# Mutating an antibody Fv against RimM

The target is the ribosome maturation factor RimM from Sphingomonadaceae, possibly just one domain of it.

Target sequence: MPTDKPVTLAVVAGAHGVTGEVRLKLFGEGVAALKRYRAFNDSALTVEKLREDGKGGAVARLAGVTDRNAAEALRGTLLTV

Starting Fv, numbered sequentially along each chain: VH: QVQLQQSGAELVRPGTSVKISCKASGYAFAFYDMGWVKQRPGHGLEWIGDIFGAVAETNYNEKFKGKATLTADTSSSTAYMQLSSLTSEDSAVYFCATDIDESEYWGQGTTLTVSS VL: DIQMTQSSSSFSVSLGDRTTITCKASEDIKEFLAWFQQKPGNAPRLLISGATTLQTGVPSRFSGSGSGKDYTLSITSLQTEDVATYYCQQHKTSRETFGGGTKLEIK

Co-folded model of the target and the binder:
């Protein structure tokens, strides 16, 4: 059977900037693990852009998240596969 | 205003444990890493580890695994570092620090003296 | 963990001179490097992040450079208040590590 429990790769720590990018806290093997996927949470979240933040985390652009308020509303959201 | 306030100086005996606190204010504590740094005379700055309070995710310097245990209480915005099996090598000043939106903040330091 | 090496533990330099402090990483850190200044009795002060980005309030006589594994902090026109110990730190990974420090003294 496939796993009954999603694997968590990151958590949204808050907004980055004013155009809707999010700051991600990464688990495990860092950005490399996250780069293997574009969609998360059963395809409810799609990563359009992803880059290292220089502190062991990442900055991501999520589809449909276009301003700081929307990005801040995602704080605490887990990214799972 | 971001502020990190550390607990006071400790004088302890070898073989015991100590828990140093770092109370944060002025920012979303649980969603930024809280780092810990050791400084002994002649040994410079040593990164011990950090904790991301929202999920209790920790990272440790290999040198400090088994020596230091990092925890956080998000309801009180307080990070803790427990140091175990204390020896004279653990006598140092210990700092907490965080980086928030390209600005860095440090606690005032906690002096630990391990004396027989 | 990424190891950070500062080649000199101390320098003696004259007031007004230019000096450089070097830092070598054990692997490519992609310019995710910070420089700190620390005076006795104080917490470290961040001078430079991202290898070259001068922090607010830091005098322009400080500058950073480098890429890959090799990084440099430069201080031009050395002042008495620049007497301190300087540390590099990589911030490419969440396991941030410091160099051993370089103590700067005035002749």
């Amino acid at each position: 059977m496939p796993t009954d429990k999603p694997v968590t790769l990151a958590v949204v720590a808050g907004a980055h900037g004013v155009t809707g990018e999010v700051r991600l806290k990464l688990f495990g093997e860092g950005v490399a693990a996250l780069k293997r996927y574009r969609a998360f949470n059963d395809s409810a979240l799609t990563v359009e852009k992803l880059r290292e933040d220089g502190k062991g985390g990442a900055v991501a652009r999520l589809a449909g998240v276009t301003d700081r308020n929307a990005a801040e509303a995602l704080r605490g959201t887990l990214l799972t596969v | 205003q971001v502020q990190l306030q550390q607990s006071g100086a400790e004088l302890v005996r070898p073989g015991t444990s100590v828990k140093i606190s770092c109370k944060a204010s002025g920012y979303a504590f649980a969603f930024y890493d809280m780092g810990w740094v050791k400084q002994r005379p002649g040994h410079g700055l040593e990164w011990i580890g950090d904790i991301f309070g929202a999920v209790a995710e920790t990272n440790y310097n290999e040198k400090f695994k088994g020596k230091a245990t990092l925890t956080a209480d998000t309801s009180s915005s307080t990070a803790y570092m427990q140091l175990s099996s204390l020896t004279s090598e653990d006598s140092a000043v210990y700092f907490c620090a965080t980086d928030i939106d390209e600005s860095e903040y440090w606690g005032q330091g906690t002096t630990l003296t391990v004396s027989s | 963990d990424i190891q950070m090496t500062q080649s000199s533990s101390s320098f003696s330099v004259s007031l007004g001179d230019r000096t450089t402090i070097t830092c070598k990483a054990s692997e490519d850190i992609k310019e995710f490097l910070a420089w700190f200044q620390q005076k006795p009795g104080n917490a470290p002060r961040l001078l430079i992040s991202g290898a070259t980005t001068l922090q607010t309030g830091v005098p322009s006589r400080f500058s950073g450079s480098g890429s890959g594994k090799d990084y440099t902090l430069s201080i031009t026109s050395l002042q008495t208040e620049d007497v301190a110990t300087y540390y590099c730190q990589q911030h490419k990974t969440s396991r941030e590590t410091f160099g051993g420090g370089t103590k700067l003294e005035i002749k």

All structures and binding effects here are computed rather than measured, so they may be mistaken.

## VL H91D

Does VL H91D leave the target bound more firmly than the starting design does? Yes, more firmly, in the prediction. His91 touches the target's Gly54 and hydrogen-bonds to its backbone. Asp91 gives that up and settles against target Lys55, keeping the backbone hydrogen bond between them. VL Glu96 gains a salt bridge to Lys55, while VH Asp99 lies less snugly against it. This rearrangement around the lysine may explain the gain, and the mutant becomes the running best.

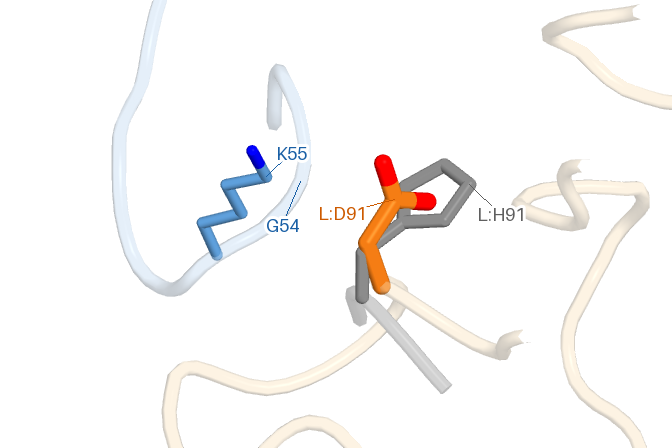
VL H91D beside Gly54 and Lys55, with the old side chain gray, the new one orange and target residues blue. In every panel, a dashed line is a polar contact in that particular model; some don't hold up in repeat predictions, and the text doesn't count them.

## VH F52E and VL K92N

Would a mutant with VH F52E and VL K92N lose grip? Yes, its predicted grip loosens drastically, and no reliable binding pose emerges. VH Phe52 normally covers the target's Val11, Ala13 and Lys25, a largely nonpolar patch that probably suits glutamate poorly. Neutral Asn92 also cannot replace VL Lys92's salt bridge to target Glu52. Either loss could be responsible, and both mutations are dropped.

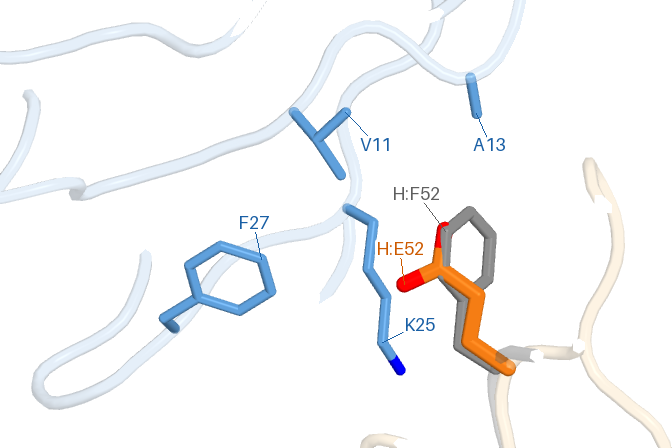
VH F52E overlaid on the running best's pose, near Val11, Ala13, Lys25 and Phe27.

## VH E57I and VH D101E

Do VH E57I and D101E hurt or help binding? They are predicted to help. Ile57 lies against the target's Lys25 and Phe27, as Glu57 did, but offers them a hydrocarbon surface. Asp101 had no stable contact, whereas the longer Glu101 reaches target Arg68 for a salt bridge, despite the like charge of nearby Glu72. VL Ser94 also gains a hydrogen bond to target Glu29. The credit cannot be divided, and both mutations join the running best.

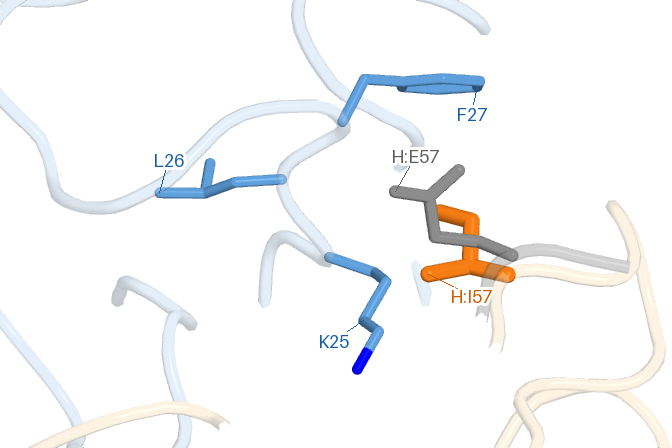
VH E57I beside Lys25, Leu26 and Phe27.

## VL D91Y and VL E96L

What do VL D91Y and E96L do to affinity? They raise it, as modelled. Tyr91 keeps the backbone hydrogen bond to target Lys55, and both new side chains rest against that lysine, though Glu96's salt bridge is gone. Lysine has a long hydrocarbon stem, and enclosing it may be worth more than another charge pair when VH Asp99 already supplies one. Both mutations carry forward.

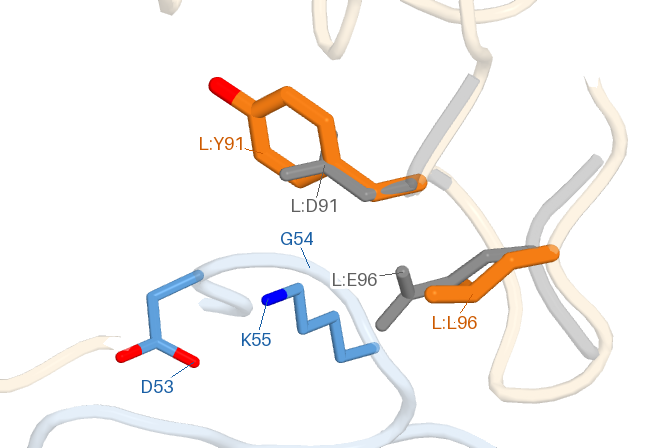
VL D91Y and E96L with Asp53, Gly54 and Lys55.

## VH I57L

Is the target held more firmly with VH I57L? No, about as firmly, by prediction. Leucine keeps isoleucine's contact with target Lys25 but loses Phe27, while VH Glu101 no longer sits close to target Glu72. These shifts may be minor or may cancel. Ile57 stays.

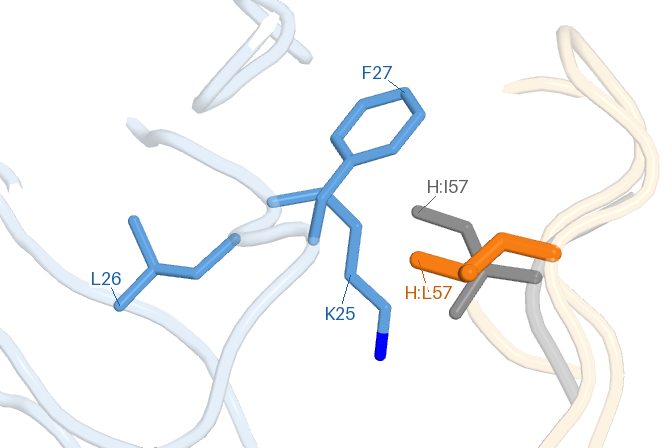
VH I57L next to Lys25, Leu26 and Phe27.

## VH F31L and VL K92R

Would VH F31L with VL K92R loosen the grip? Yes, sharply in the model, which finds no trustworthy pose. VH Phe31 lies against the target's Ala13, Arg75 and Gly76, and its backbone hydrogen-bonds to Arg23. Leucine may not fill in for that flat ring. Arg92 preserves the charge that pairs with target Glu52, but its different shape could matter too. Neither is kept.

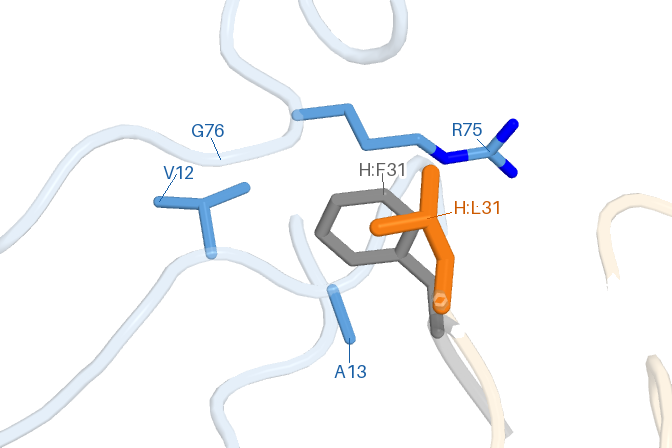
VH F31L overlaid on the running best's pose, near Val12, Ala13, Arg75 and Gly76.

## VL S94K

Does VL S94K hurt or help? Neither, the prediction says. Serine's hydrogen bond to target Glu29 gives way to one from lysine to the backbone of Gly28, plus contact with Lys55. The trade looks even, and Ser94 remains.

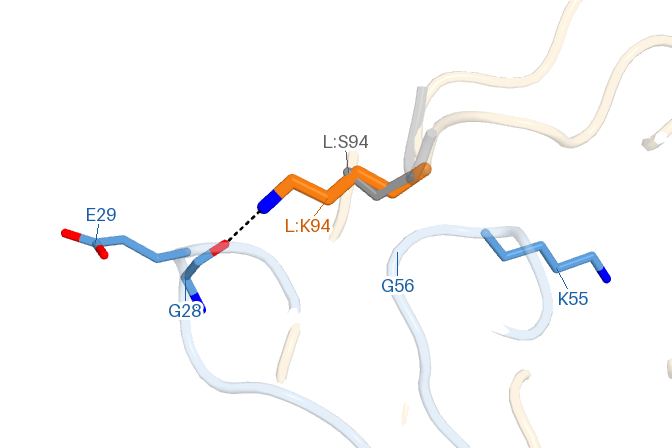
VL S94K among Gly28, Glu29, Lys55 and Gly56.

## VH S103E

How does VH S103E affect affinity? It leaves predicted affinity about where it was. Neither serine nor glutamate makes lasting contact with the target, so the new charge apparently has no partner there. The running best is unchanged.

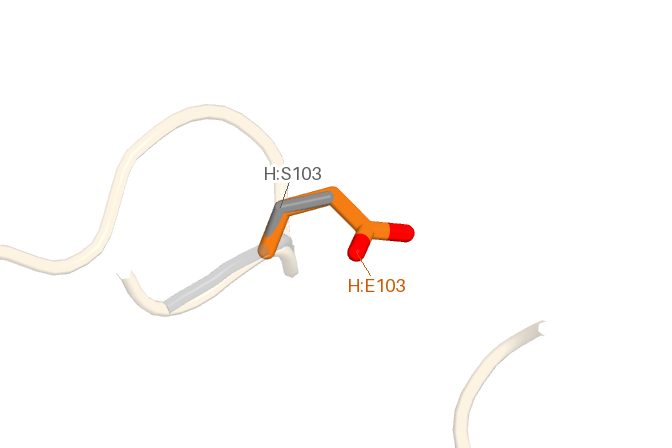
VH S103E, with no target residue close enough to draw.

## VH F52I

Does VH F52I bind the target more firmly than the running best? No, it is predicted to bind far less firmly, with no dependable pose. This mutation stands alone, so the loss belongs to this position. Isoleucine is hydrophobic too, which suggests that the target's Val11, Ala13 and Lys25 need the breadth of a ring as well as a nonpolar partner. Phe52 stays.

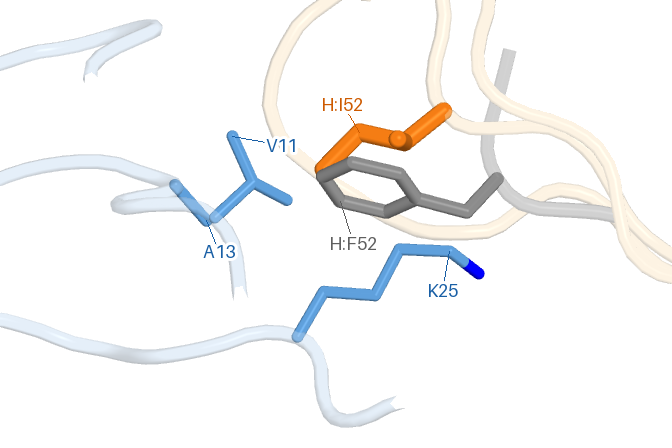
VH F52I overlaid on the running best's pose, against Val11, Ala13 and Lys25.

## VL K30H

Would the VL K30H mutant lose grip? No, its computed grip stays about the same. The shorter, mostly neutral histidine loses the salt bridge to target Glu52, perhaps cheaply because VL Lys92 pairs with the same glutamate. With nothing gained, Lys30 is retained.

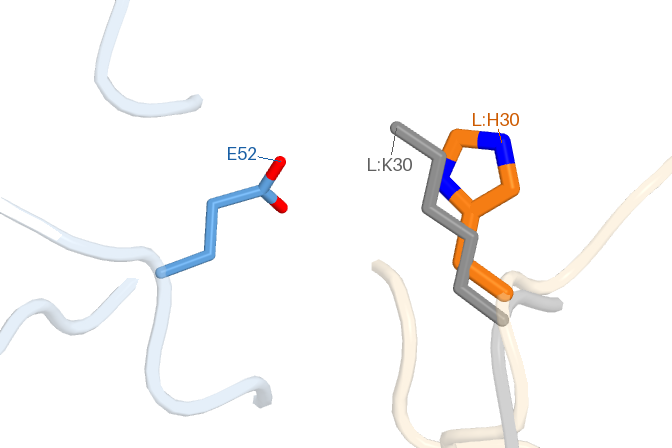
VL K30H near Glu52.

## VL F32V and VL K92L

Do VL F32V and K92L help or hurt? They hurt badly in the prediction. VL Phe32 lies along the target's Glu52, Asp53 and Gly54, and VL Lys92 pairs with Glu52, but neither replacement holds any contact. VL Tyr91's backbone hydrogen bond and Leu96's contact with target Lys55 vanish too, suggesting that this whole stretch of target comes loose. Both mutations are discarded.

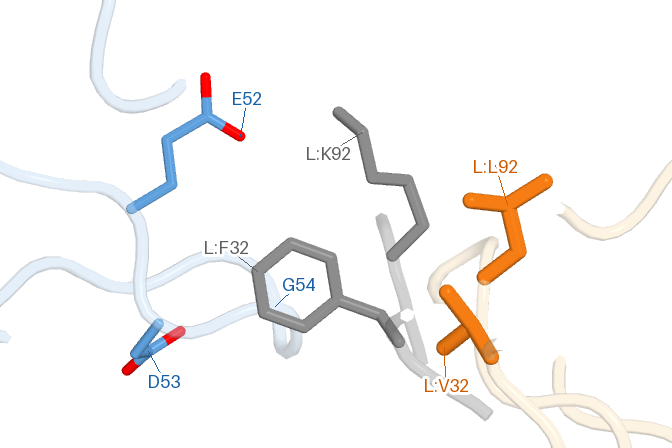
VL F32V and K92L facing Glu52, Asp53 and Gly54.

## VL K30R

What does VL K30R do to affinity? It leaves the modelled affinity essentially alone. Arginine makes the same salt bridge to target Glu52 as lysine, and since histidine fares similarly without it, this pairing seems to count for little. The running best keeps lysine.

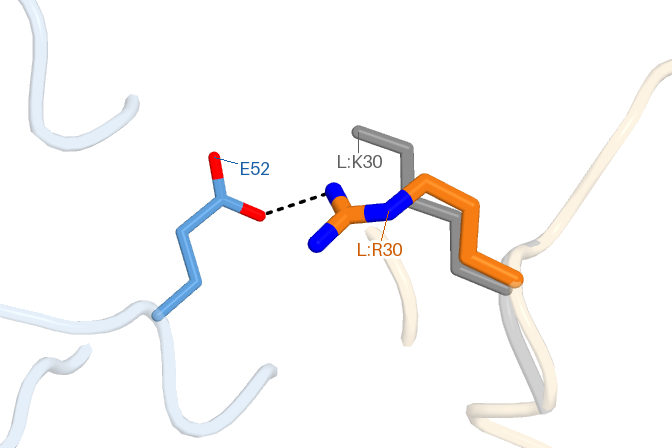
VL K30R beside Glu52.

## VH F31D and VH F52E

Do VH F31D and F52E give a firmer hold? No, a far weaker one is predicted, and the model cannot place the binder with confidence. Both rings flanking target Ala13 become acids. The target's Arg75 and Lys25 are nearby, but opposite charge apparently cannot replace the lost aromatic surface. Both phenylalanines stay.

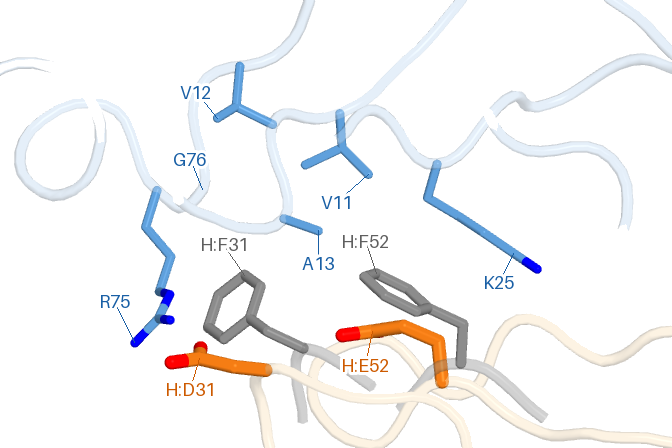
VH F31D and F52E overlaid on the running best's pose, near Val11, Ala13, Lys25 and Arg75.

## VL T93N and VL S94N

Would VL T93N with S94N cost any grip? No, the expected grip is much the same. Thr93 only grazes the target's Glu29, Lys55 and Gly56, and both asparagines merely brush the latter two. Ser94's hydrogen bond to Glu29 disappears without evident cost, so these positions look peripheral. Neither mutation is adopted.

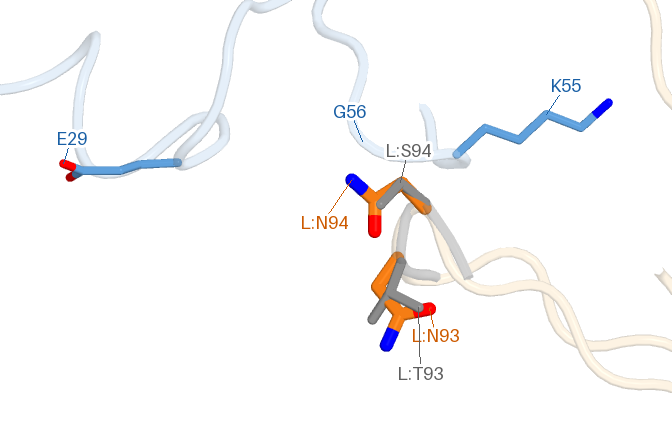
VL T93N and S94N near Glu29, Lys55 and Gly56.

## VH D99R and VL F32T

Is binding hurt or helped by VH D99R with VL F32T? It is hurt severely, as computed. Arg99 puts a positive charge beside target Lys55, where aspartate made a salt bridge, and Thr32 loses the ring's contact with Glu52, Asp53 and Gly54. VL Tyr91's backbone hydrogen bond, Lys92's salt bridge and Leu96's contact also go. Repulsion and lost packing are both plausible causes, and neither mutation carries forward.

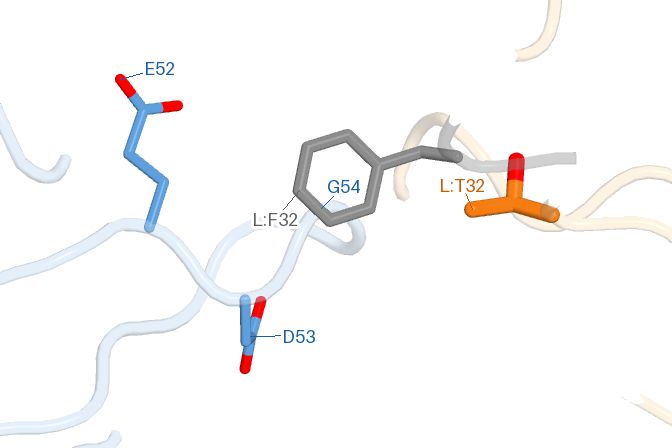
VL F32T opposite Glu52, Asp53 and Gly54.

## VH Y32H and VL T52S

What happens to affinity with VH Y32H and VL T52S? Little changes in the prediction. VH Tyr32 leans on target Arg23 and hydrogen-bonds to it, while histidine only skims it, so that contact seems dispensable. VL position 52 has no stable target contact with either side chain. The running best stands.

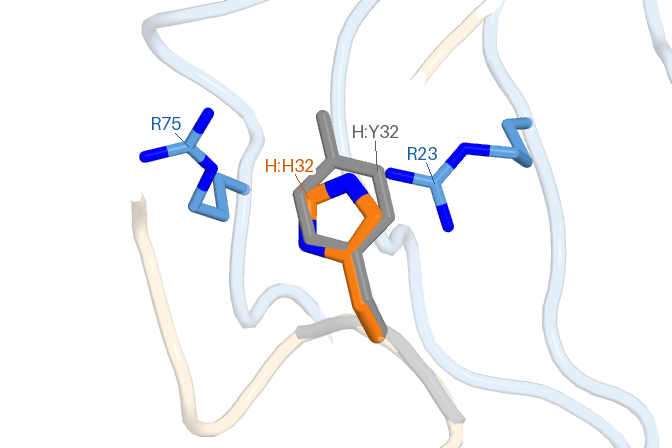
VH Y32H with Arg23 and Arg75.

## VH F31V and VL S94Y

Do VH F31V and VL S94Y hold the target more firmly? No, far less firmly by prediction, with no credible pose. Valine is probably too small to span the target's Ala13, Arg75 and Gly76 as Phe31 does. VL position 94 tolerates lysine and asparagine in place of serine and its bond to target Glu29, which points suspicion at Val31, though a bulky tyrosine could also interfere. Both are dropped.

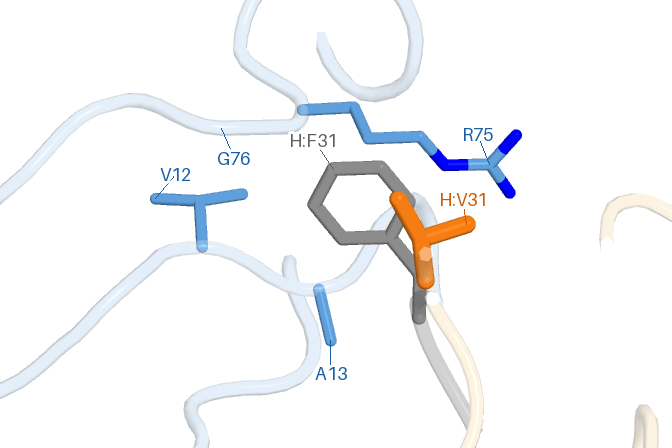
VH F31V overlaid on the running best's pose, near Val12, Ala13, Arg75 and Gly76.

## What RimM wants from a binder

The best design carries VH E57I and D101E with VL H91Y and E96L. It is predicted to bind far better than the starting Fv, in a confidently modelled pose.

Final sequence: VH: QVQLQQSGAELVRPGTSVKISCKASGYAFAFYDMGWVKQRPGHGLEWIGDIFGAVAITNYNEKFKGKATLTADTSSSTAYMQLSSLTSEDSAVYFCATDIEESEYWGQGTTLTVSS VL: DIQMTQSSSSFSVSLGDRTTITCKASEDIKEFLAWFQQKPGNAPRLLISGATTLQTGVPSRFSGSGSGKDYTLSITSLQTEDVATYYCQQYKTSRLTFGGGTKLEIK

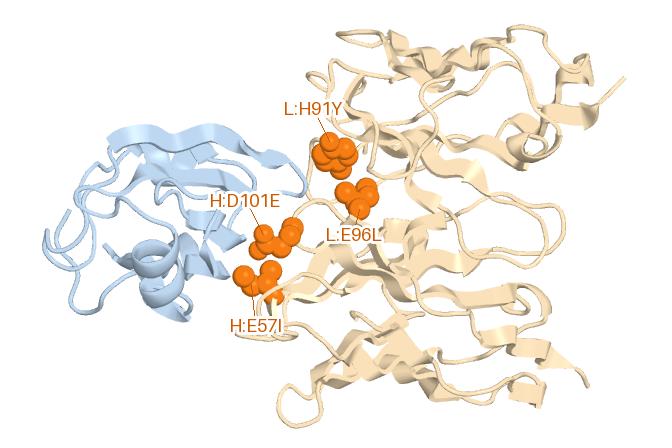
The final complex, with the target pale blue, the binder pale orange and side chains that differ from the start as orange spheres.

The predictions favor aromatic rings at VH Phe52, over the target's Val11, Ala13 and Lys25, at VH Phe31, against Ala13, Arg75 and Gly76, and at VL Phe32, along Glu52 to Gly54. Only Phe52 is tested alone, but every mutant replacing one of these rings fares far worse.

Around target Lys55, they favor VL Tyr91 and Leu96 for packing, with an acid at VH 99. They also favor isoleucine or leucine at VH 57, glutamate at VH 101 to reach target Arg68, and lysine at VL 92 for target Glu52, though the last two are never varied alone. VH Asp33 pairs with target Lys25 but is untested.

VL 30, 52, 93 and 94 and VH 32 and 103 accept some substitutions without predicted gain. The changes to avoid, on this computed evidence, are swapping the three phenylalanines for smaller or acidic side chains and, probably, placing a positive charge at VH 99.